# Binder design review: a minibinder against a bacterial HEPN domain-containing protein

The target is a HEPN domain-containing protein from bacteria, and the sequence shown may be only one domain of it.

Target sequence: MTKYVPSKIELNGALDHIYYEISQLAMTMVESKNPIINNALVESRLIHVRALLDFFQKTNRTRSKGVELDDVLSSDYGFPAQQVGIPSEYQERLNKDLAHLTYSRSRRLPSDKPWPHDQVIVPVLKHACHFADHLISSYLPQNCPEKLNEWKGLADR

Starting binder, the first baseline: FSFKFVVRKYIKFLESLLSSLPSSEKEKRKALKKAIKKLKELEKSNGSEEDLQEAIRIYSDVLDFVQ

A model of the two together, with the target as the first chain:
């Protein structure tokens, strides 16, 4: 019923948050011999994966009582929503784990099953690289040229 | 994918950590410099799955040693 139409200021501001999520995902691909620290790193990575999957894969904003909420979507930048390519078993595990508060670690099943980087993280980083290519060519020159160098660094292969 | 981006983030973080260590921490500073050098060489690679795993290992090992 009521549509959310982000302003140019909102669009440009949200790019900093998207860049932050991608940066944090990259930086949390680290392993620690301390199992408490390593578990915190895994959880941090998964939060960033989930945020980026919502950004890239969601086609429509969430609605509440006929009003669109303020979800940030890749389609707001002209980059169509599409599947990132994470196997469905991992997407289902993300949905279960992210439905719980911090104390829900005791409900995680199976607790020792790994989250392989090549199946869970790398597809997101690859998709982010394609998004950066899109921003560089189709959004940033006209709308926010001061961010070009930052996103070019992300897109660099 | 964004392999260079990942490796550059690792390098920048390790450089920041190195700049915060006092000169008396000679062993930790040496390990950081060595890891940074290895990551800079790896940055030039093709960015294969093996290269990514190597970058993660270098980064993880030096962080375990320093912390």
């Amino acid at each position: 019923m009521t549509k959310y139409v982000p302003s140019k200021i909102e669009l440009n501001g949200a790019l900093d948050h998207i860049y932050y999520e991608i940066s944090q995902l990259a930086m949390t691909m680290v392993e620690s011999k301390n199992p408490i620290i390593n578990n915190a790193l895994v959880e941090s990575r998964l939060i960033h994966v989930r945020a980026l999957l919502d950004f890239f894969q969601k086609t429509n904003r969430t609605r509440s009582k006929g009003v669109e909420l303020d979800d940030v979507l890749s389609s707001d930048y002209g980059f169509p929503a599409q599947q990132v390519g994470i196997p469905s078993e991992y997407q289902e595990r993300l949905n279960k784990d992210l439905a719980h508060l911090t104390y829900s670690r005791s409900r995680r099943l199976p607790s020792d099953k790994p989250w392989p980087h090549d199946q869970v993280i790398v597809p997101v980083l690859k998709h982010a690289c394609h998004f950066a290519d899109h921003l560089i060519s189709s959004y940033l020159p006209q709308n926010c040229p001061e961010k070009l160098n930052e996103w070019k660094g992300l897109a660099d292969r | 994918f964004s392999f260079k981006f990942v490796v550059r983030k690792y390098i920048k973080f390790l450089e920041s950590l190195l700049s915060s260590l006092p000169s008396s921490e000679k062993e930790k500073r040496k390990a950081l410099k060595k890891a940074i050098k290895k990551l800079k060489e790896l940055e030039k690679s093709n960015g294969s799955e093996e290269d990514l795993q190597e970058a993660i290992r270098i980064y993880s090992d030096v962080l375990d040693f320093v912390q």

Every structure and binding outcome below was computed from predicted interfaces, and none has been measured.

## A to K at position 55, Y to S at position 59

This candidate carried two swaps in the binder's third helix, A to K at position 55 and Y to S at position 59. Together they were predicted to be helpful, by a plain margin, and both were carried into the baseline.

A55 had made no lasting contact with the target. K55 reached the target's loop and its side chain hydrogen-bonded to the backbone of M29. Y59 had rested against the target's V30, and S59 hardly met it. Meanwhile the binder's Y10 moved onto M27 and V30, and L52 settled on M29. A likely reason for the gain is that lysine's long, polar side chain could reach a backbone group that alanine could not. The two swaps were not separated, so neither can be given the credit.

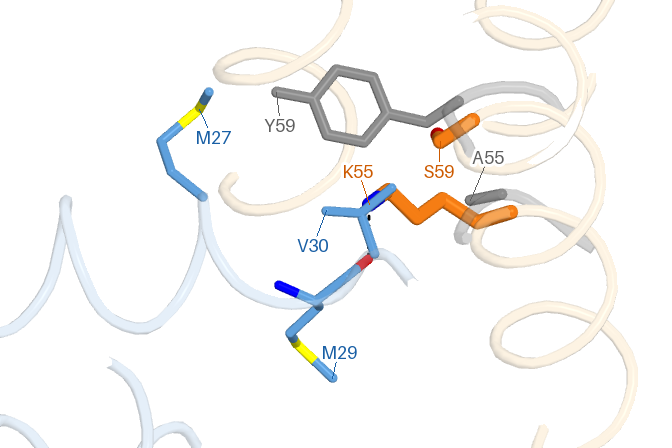
Binder swaps A55K and Y59S, with the old side chains in gray, the new ones in orange and the target's M27, M29 and V30 in blue. Throughout, dashed lines are the polar contacts of just the one model drawn; the text counts only contacts that most of the models share.

## V to S at position 6

The next candidate changed V to S at position 6, in the binder's first helix. The swap was predicted to be strongly harmful, and the baseline kept its valine.

V6 had sat against the target's A26 and M29, two hydrophobic residues. S6 kept only a faint touch on A26 and lost M29. The binder's R8 picked up a hydrogen bond to the backbone of G153, but that did not make up the difference. The probable cause is that serine is smaller and more polar than valine, and so a poor partner for a greasy patch.

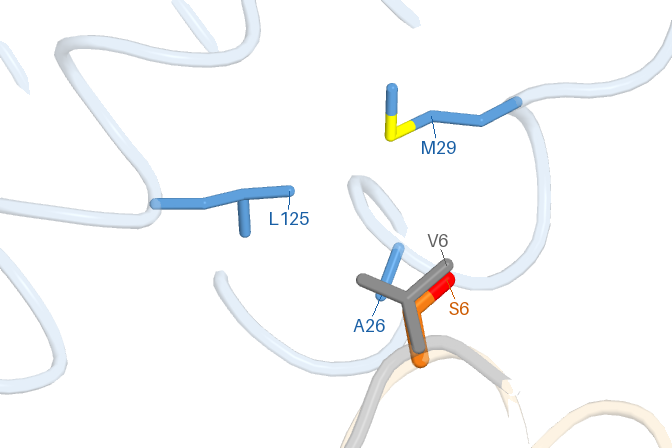
Binder swap V6S beside the target's A26, M29 and L125.

## E to P at position 49

Here E became P at position 49, near the beginning of the binder's third helix. The swap was predicted to be harmless, with no real change either way, and it was not carried forward.

E49 had been near the target's D118, which carries the same negative charge. P49 removed that clash of charges but made no lasting contact of its own. Elsewhere, the side chain of S2 gained a hydrogen bond to the backbone of D156. The flat outcome suggests that the repulsion at E49 had cost little, presumably because this position sat at the margin of the interface.

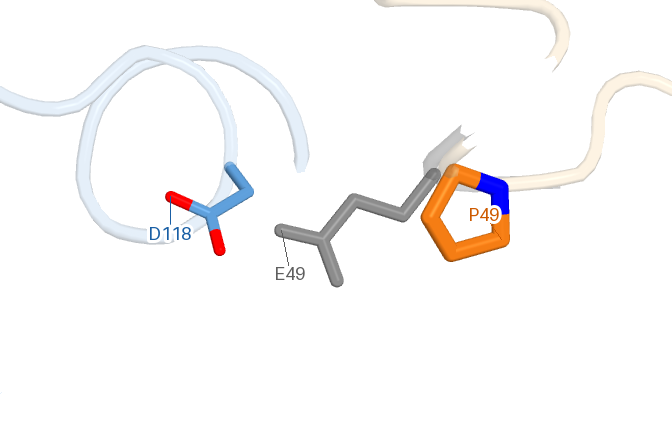
Binder swap E49P near the target's D118.

## F to L at position 1

This candidate replaced F with L at position 1, in the loop that opens the binder chain. It was predicted to be strongly harmful, so F1 stayed in the baseline.

F1 had lain across three target residues, V122, L125 and K126, all on one helix. L1 still rested on K126 but lost the other two. Both side chains are hydrophobic, so greasiness alone does not seem to be enough. The likelier shortfall is size, since leucine lacks the broad aromatic ring that spanned all three residues.

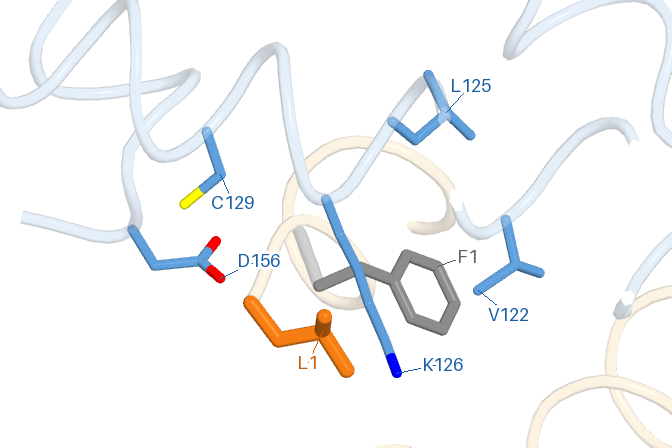
Binder swap F1L among the target's V122, L125, K126, C129 and D156.

## K to Y at position 4, K to S at position 9

Two lysines of the first helix were changed together, K to Y at position 4 and K to S at position 9. The pair was predicted to be strongly harmful, and neither swap was kept.

K4 had packed against the target's D156 and R157, and its side chain had hydrogen-bonded to the backbone of R157. Y4 held on to none of this. K9 had packed on S23 and M27, whereas S9 only grazed A26, M29 and L125. The binder also shifted on the target, with F1 leaving V122 and L125 for C129. Both swaps removed a positive charge and a long, flexible chain, which may be why the anchoring weakened. The candidate does not show which loss mattered more.

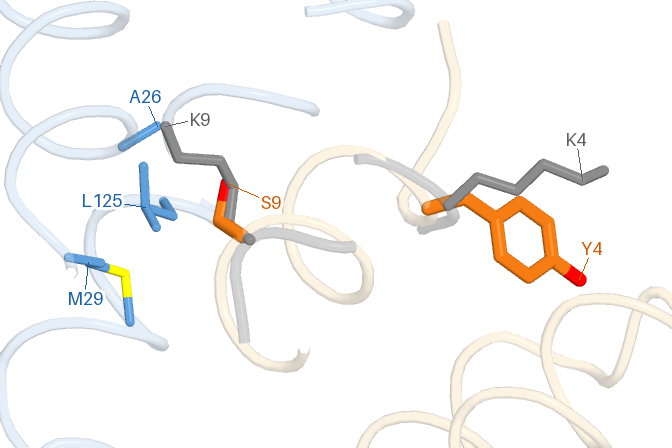
Binder swaps K4Y and K9S, with the old binder laid onto the new pose, near the target's A26, M29 and L125.

## F to W at position 1, S to M at position 2

Both swaps in this candidate fell in the opening loop, F to W at position 1 and S to M at position 2. The combination was predicted to be harmless, about level with the baseline, which was left unchanged.

W1 covered the same three target residues as F1 had: V122, L125 and K126. S2 had touched C129 and hydrogen-bonded through its side chain to the backbone of L154. M2 gave up that bond and packed instead on I22, L125, C129 and L154. K4 gained a salt bridge with D156, while K9 lost its contact with S23. It appears that tryptophan could stand in for phenylalanine because it too is large, aromatic and hydrophobic, although the second swap may have masked a small effect.

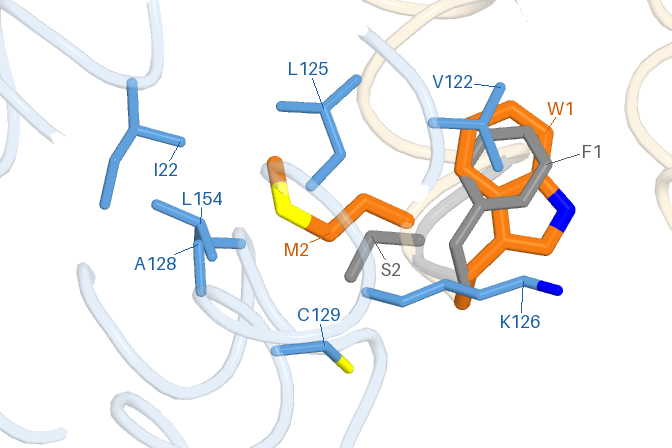
Binder swaps F1W and S2M among the target's I22, V122, L125, K126, A128, C129 and L154.

## K to L at position 4, F to Y at position 5

This candidate joined K to L at position 4 with F to Y at position 5, neighbors in the first helix. It was predicted to be strongly harmful, and the baseline held.

L4 had only slight contact with D156 and lost K4's hydrogen bond to the backbone of R157. F5 had been buried among the target's Y19, I22, S23, A26 and L154. Y5 formed a hydrogen bond with Y19 but packed only on A26 and L154. One plausible reason is that leucine, having no charge, could not replace lysine beside the acidic D156. The change at position 5 may have added to the harm, and the two effects cannot be told apart.

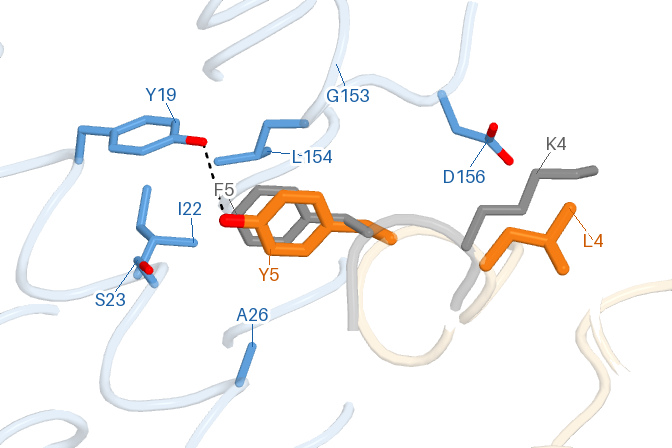
Binder swaps K4L and F5Y near the target's Y19, I22, S23, A26, G153, L154 and D156.

## K to Y at position 9

A single swap followed, K to Y at position 9 in the first helix. It was predicted to be strongly harmful and was dropped.

K9 had packed on the target's S23 and M27. Y9 kept S23 and gained Y19, with both packing and a hydrogen bond, as well as L154. It lost M27, though, and its neighbors were disturbed: F5 lost Y19, F1 lost V122, and S2 lost its hydrogen bond to the backbone of L154. The new contacts at position 9 thus came with losses around it. Tyrosine's bulky ring was probably a poor fit where lysine's slim chain had been.

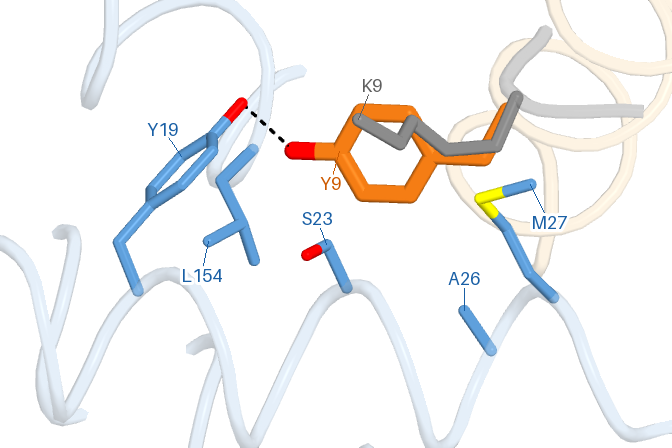
Binder swap K9Y beside the target's Y19, S23, A26, M27 and L154.

## D to I at position 64

This candidate put I in place of D at position 64, in the third helix. The swap was predicted to be strongly harmful, and D64 remained in the baseline.

D64 had packed on the target's S32 and K33 and hydrogen-bonded to S32 and to the backbone of K33. I64 made no lasting contact, and the binder took up a different pose. Isoleucine can neither form those side-chain hydrogen bonds nor offer a negative charge to K33, which is the likely reason this end of the interface came loose.

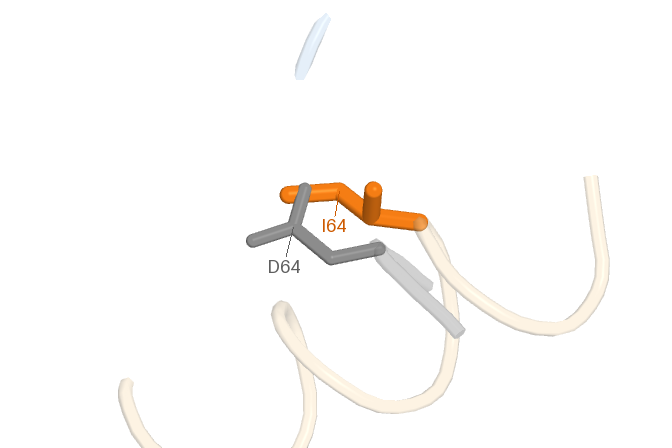
Binder swap D64I, with the old binder laid onto the new pose and no target residue close enough to be drawn.

## V to M at position 6

Position 6 was revisited with a swap from V to M. This one was predicted to be harmless, roughly equal to the baseline, which kept V6.

M6 rested on A26 and M29 of the target, just as V6 had. Nearby, I56 gained contact with M29 and S59 with V30, while K9 lost S23. The even result fits the idea that this spot needs a hydrophobic side chain able to cover A26 and M29, a need that both valine and methionine can meet.

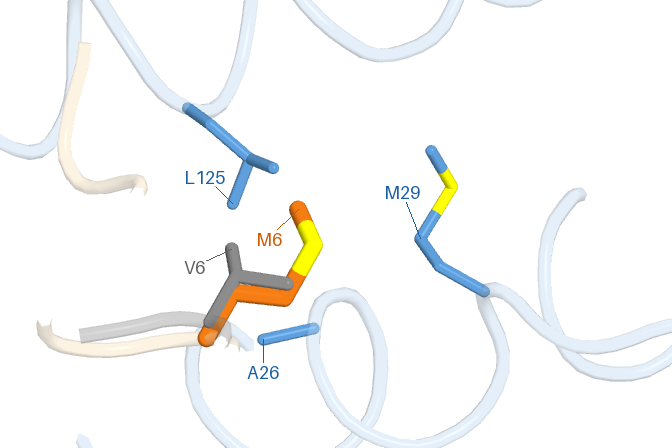
Binder swap V6M beside the target's A26, M29 and L125.

## L to V at position 52

L was changed to V at position 52, on the third helix. The swap was predicted to be harmful, plainly though not drastically, and was not kept.

L52 had packed on the target's M29, and V52 hardly reached it. Changes also appeared farther away: F1 traded V122 for C129, F5 lost A26, and the side chain of S2 switched its hydrogen bond from the backbone of L154 to that of R157. Valine is hydrophobic too, but shorter, so lost reach toward M29 is the simplest explanation.

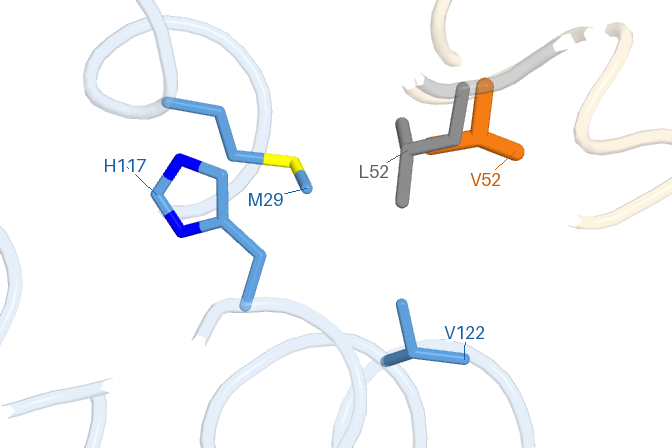
Binder swap L52V near the target's M29, H117 and V122.

## F to Q at position 1

The opening residue changed again, this time from F to Q at position 1. The swap was predicted to be harmful, by a plain margin, and F1 was retained.

Q1 still packed on K126 and added C129, but it lost V122 and L125. F3 moved onto those two residues, while F5 lost Y19 and S23. S2 exchanged its hydrogen bond to the backbone of L154 for one with D156. Glutamine is polar and has no ring, so it was probably ill suited to the hydrophobic surface that F1 had covered.

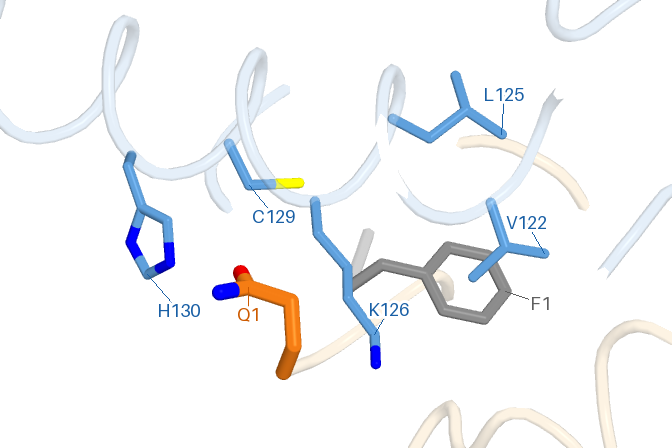
Binder swap F1Q among the target's V122, L125, K126, C129 and H130.

## K to Q at position 4

This candidate tested K to Q at position 4 by itself. It was predicted to be harmful, clearly but not severely, and K4 stayed.

Q4 kept its packing on D156 but lost both its contact with R157 and the hydrogen bond to that residue's backbone. R8 gained a hydrogen bond to the backbone of G153, and K9 lost M27. Glutamine is polar but uncharged, so the missing positive charge beside D156 may account for the harm.

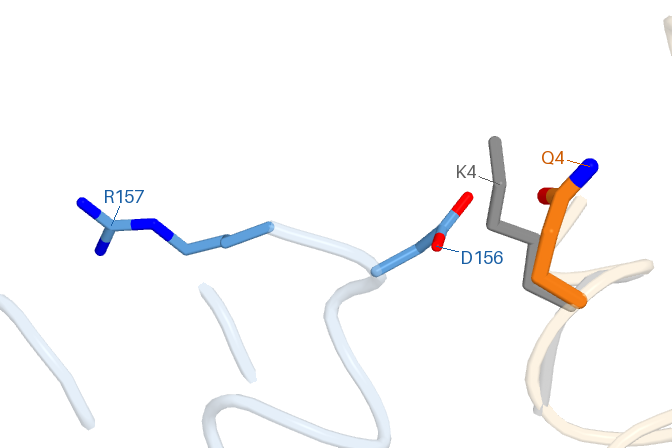
Binder swap K4Q beside the target's D156 and R157.

## V to P at position 6, Q to D at position 67

Two distant positions changed together, V to P at position 6 in the first helix and Q to D at position 67, the last residue of the chain. The pair was predicted to be harmful, to a plain degree, and the baseline stayed put.

P6 kept A26 but lost M29. At position 67 little changed: Q67 had brushed S32 and I37, and D67 brushed only I37. F1 moved off V122 and L125 onto C129 and R157. Proline is hydrophobic but rigid and disfavored inside a helix, which may explain the harm, though the swap at position 67 cannot be ruled out as a contributor.

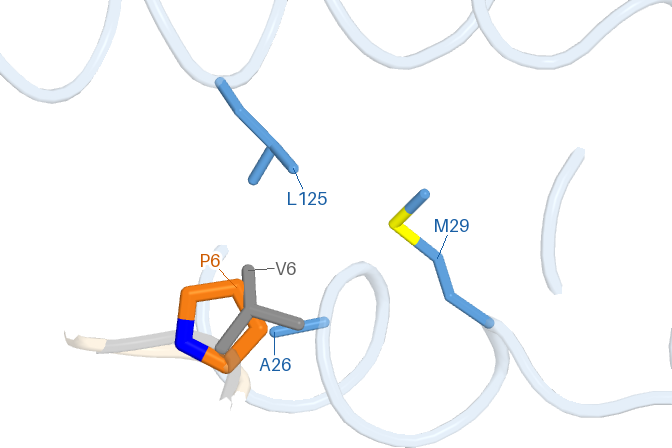
Binder swap V6P, from the candidate that also carried Q67D, beside the target's A26, M29 and L125.

## F to W at position 5, K to R at position 9

The first helix took two swaps here, F to W at position 5 and K to R at position 9. They were predicted to be harmful together, by a plain margin, and neither was adopted.

W5 kept I22, S23, A26 and L154 and added G153, but lost Y19. R9 kept the positive charge yet only skimmed Y19, S23 and M27, where K9 had packed firmly on the last two. F1 lost V122, and V6 lost M29. Tryptophan's larger ring may have crowded a pocket already filled by phenylalanine, but the contacts do not show which swap did the damage.

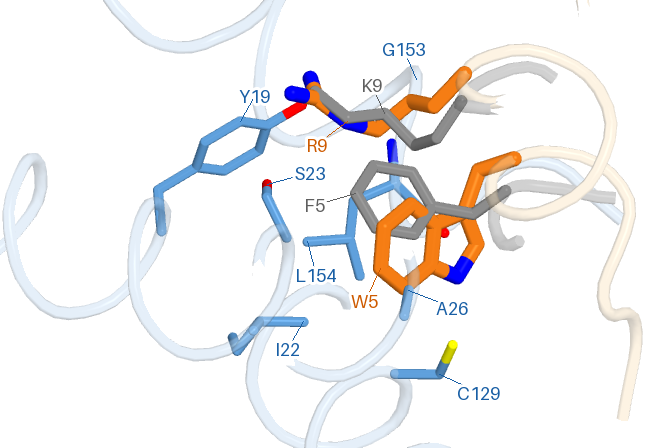
Binder swaps F5W and K9R near the target's Y19, I22, S23, A26, C129, G153 and L154.

## F to R at position 1, I to K at position 56

This candidate introduced two positive charges, F to R at position 1 and I to K at position 56. It was predicted to be strongly harmful, and both swaps were discarded.

F1 had covered V122, L125 and K126, and I56 had packed on E31 and H117. The model could not place the new binder on the target with any certainty, so no contacts can be read for R1 or K56. At position 1, a charged side chain in place of a hydrophobic ring, close to the like-charged K126, would be expected to hurt. How much K56 contributed is unknown.

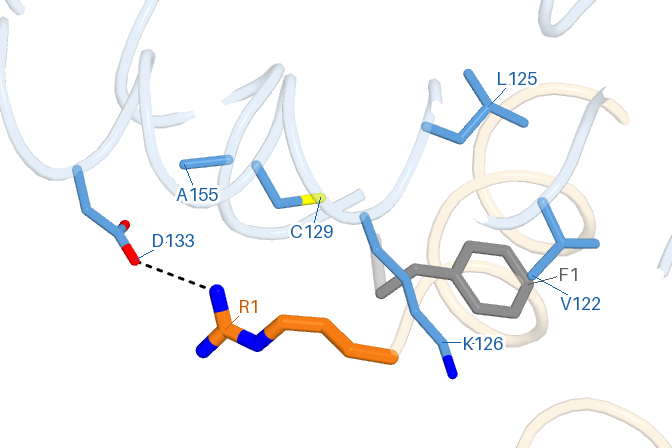
Binder swap F1R, from the candidate that also carried I56K, near the target's V122, L125, K126, C129, D133 and A155.

## Y to N at position 10

Next came Y to N at position 10, on the first helix. The swap was predicted to be helpful, by a plain margin, and N10 joined K55 and S59 in the baseline.

Y10 had packed on the target's M27 and V30. N10 gave up that packing, and its side chain hydrogen-bonded to the backbone of M27 instead. S2 also gained a side-chain hydrogen bond to the backbone of D156. It seems that a compact, polar side chain suited this spot better than a large ring, perhaps because it could pair with the exposed backbone.

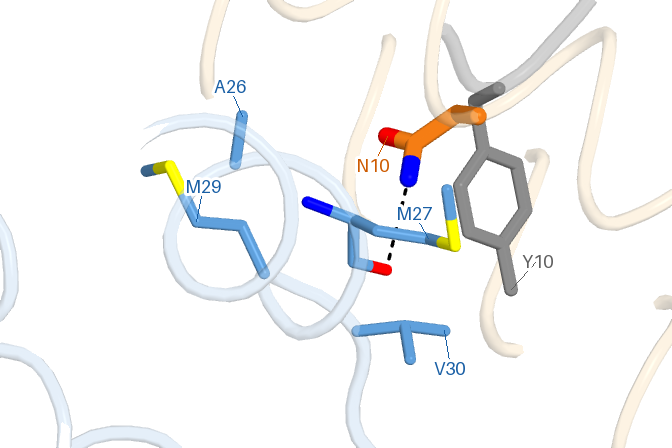
Binder swap Y10N beside the target's A26, M27, M29 and V30.

## L to N at position 52, I to L at position 56

Measured against the new baseline, this candidate changed L to N at position 52 and I to L at position 56, both in the third helix. It was predicted to be strongly harmful, and the baseline was left alone.

N52 lost the contact with M29. L56 moved onto M29 but abandoned E31 and H117. K55 lost its hydrogen bond to the backbone of M29, and S2 lost both of its own, to the backbones of L154 and D156. Asparagine's polarity probably made it a poor match for M29, although the part played by L56 remains open.

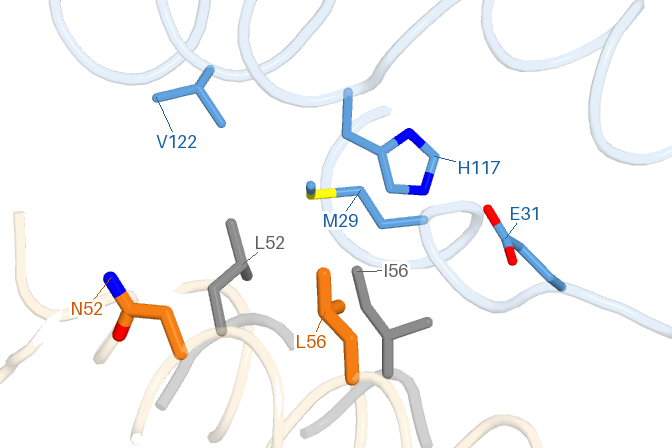
Binder swaps L52N and I56L near the target's M29, E31, H117 and V122.

## S to G at position 2

This candidate changed S to G at position 2, in the opening loop. It was predicted to be harmless, neither better nor worse to any real degree, and S2 was kept.

The side chain of S2 had hydrogen-bonded to the backbones of L154 and D156. Glycine has no side chain to do so, and G2 only brushed C129. K4 gained packing on D156 but lost its hydrogen bond to the backbone of R157. The contacts alone would suggest a loss, so they do not explain the level result. Perhaps the serine's bonds added little beyond what its neighbors supplied.

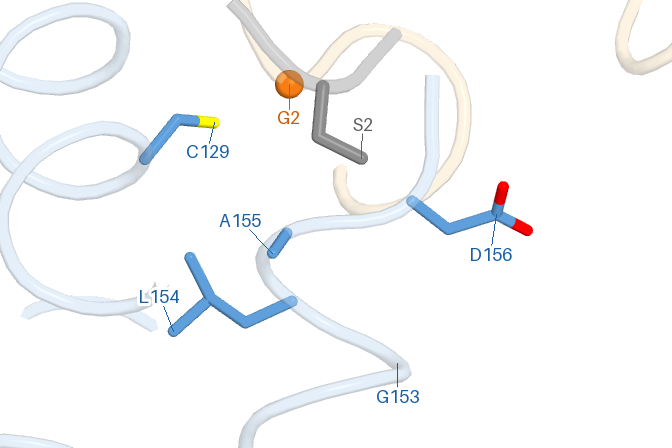
Binder swap S2G near the target's C129, G153, L154, A155 and D156.

## The best design

The overall best was the baseline with three swaps from the start: Y to N at position 10, A to K at position 55 and Y to S at position 59. It was predicted to be far better than the starting binder, and its modelled interface was a confident one.

Final binder: FSFKFVVRKNIKFLESLLSSLPSSEKEKRKALKKAIKKLKELEKSNGSEEDLQEKIRISSDVLDFVQ

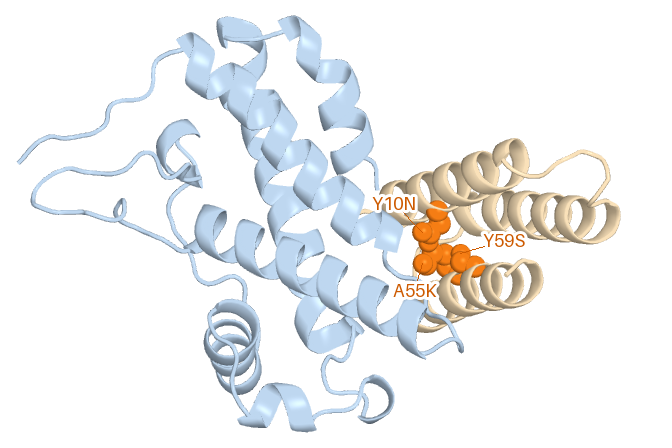
The whole final complex, with the target in pale blue, the binder in pale orange and the side chains that differ from the start as orange spheres.

## What this target wants from a binder

The predictions favor a large, hydrophobic aromatic at position 1, against the target's V122, L125 and K126. Phenylalanine served well, and tryptophan held level alongside a second swap. Leucine and glutamine were harmful alone, as was arginine in a pair. Position 2 was forgiving, since glycine cost nothing.

Along the first helix, the predictions favor lysine at position 4, near D156 and R157, because every replacement was harmful and glutamine was so by itself. Position 6 calls for a hydrophobic side chain that covers A26 and M29. Valine and methionine both did, serine failed, and proline did poorly in a pair. Lysine was also the best choice at position 9, where tyrosine alone was strongly harmful. Phenylalanine at position 5 filled a hydrophobic pocket, but its replacements were tried only alongside other swaps, so that advice is tentative. At position 10, asparagine, bonded to the backbone of M27, was preferred over tyrosine.

On the third helix, leucine at position 52 suits M29, and the shorter valine was worse. Aspartate at position 64 holds S32 and K33 and should not be made greasy. Lysine at position 55 and serine at position 59 were helpful as a pair, with their shares unknown. Isoleucine at position 56 is best left alone, though it was never tested singly. Position 49 tolerated proline and offers some freedom.

Overall, the predictions favor keeping broad hydrophobic side chains on the target's greasy helices, and using polar or charged ones to meet D156, K33 and the exposed backbone of M27 and M29. They warn against trimming or adding polarity to the hydrophobic contacts, and against removing the charges at positions 4 and 64.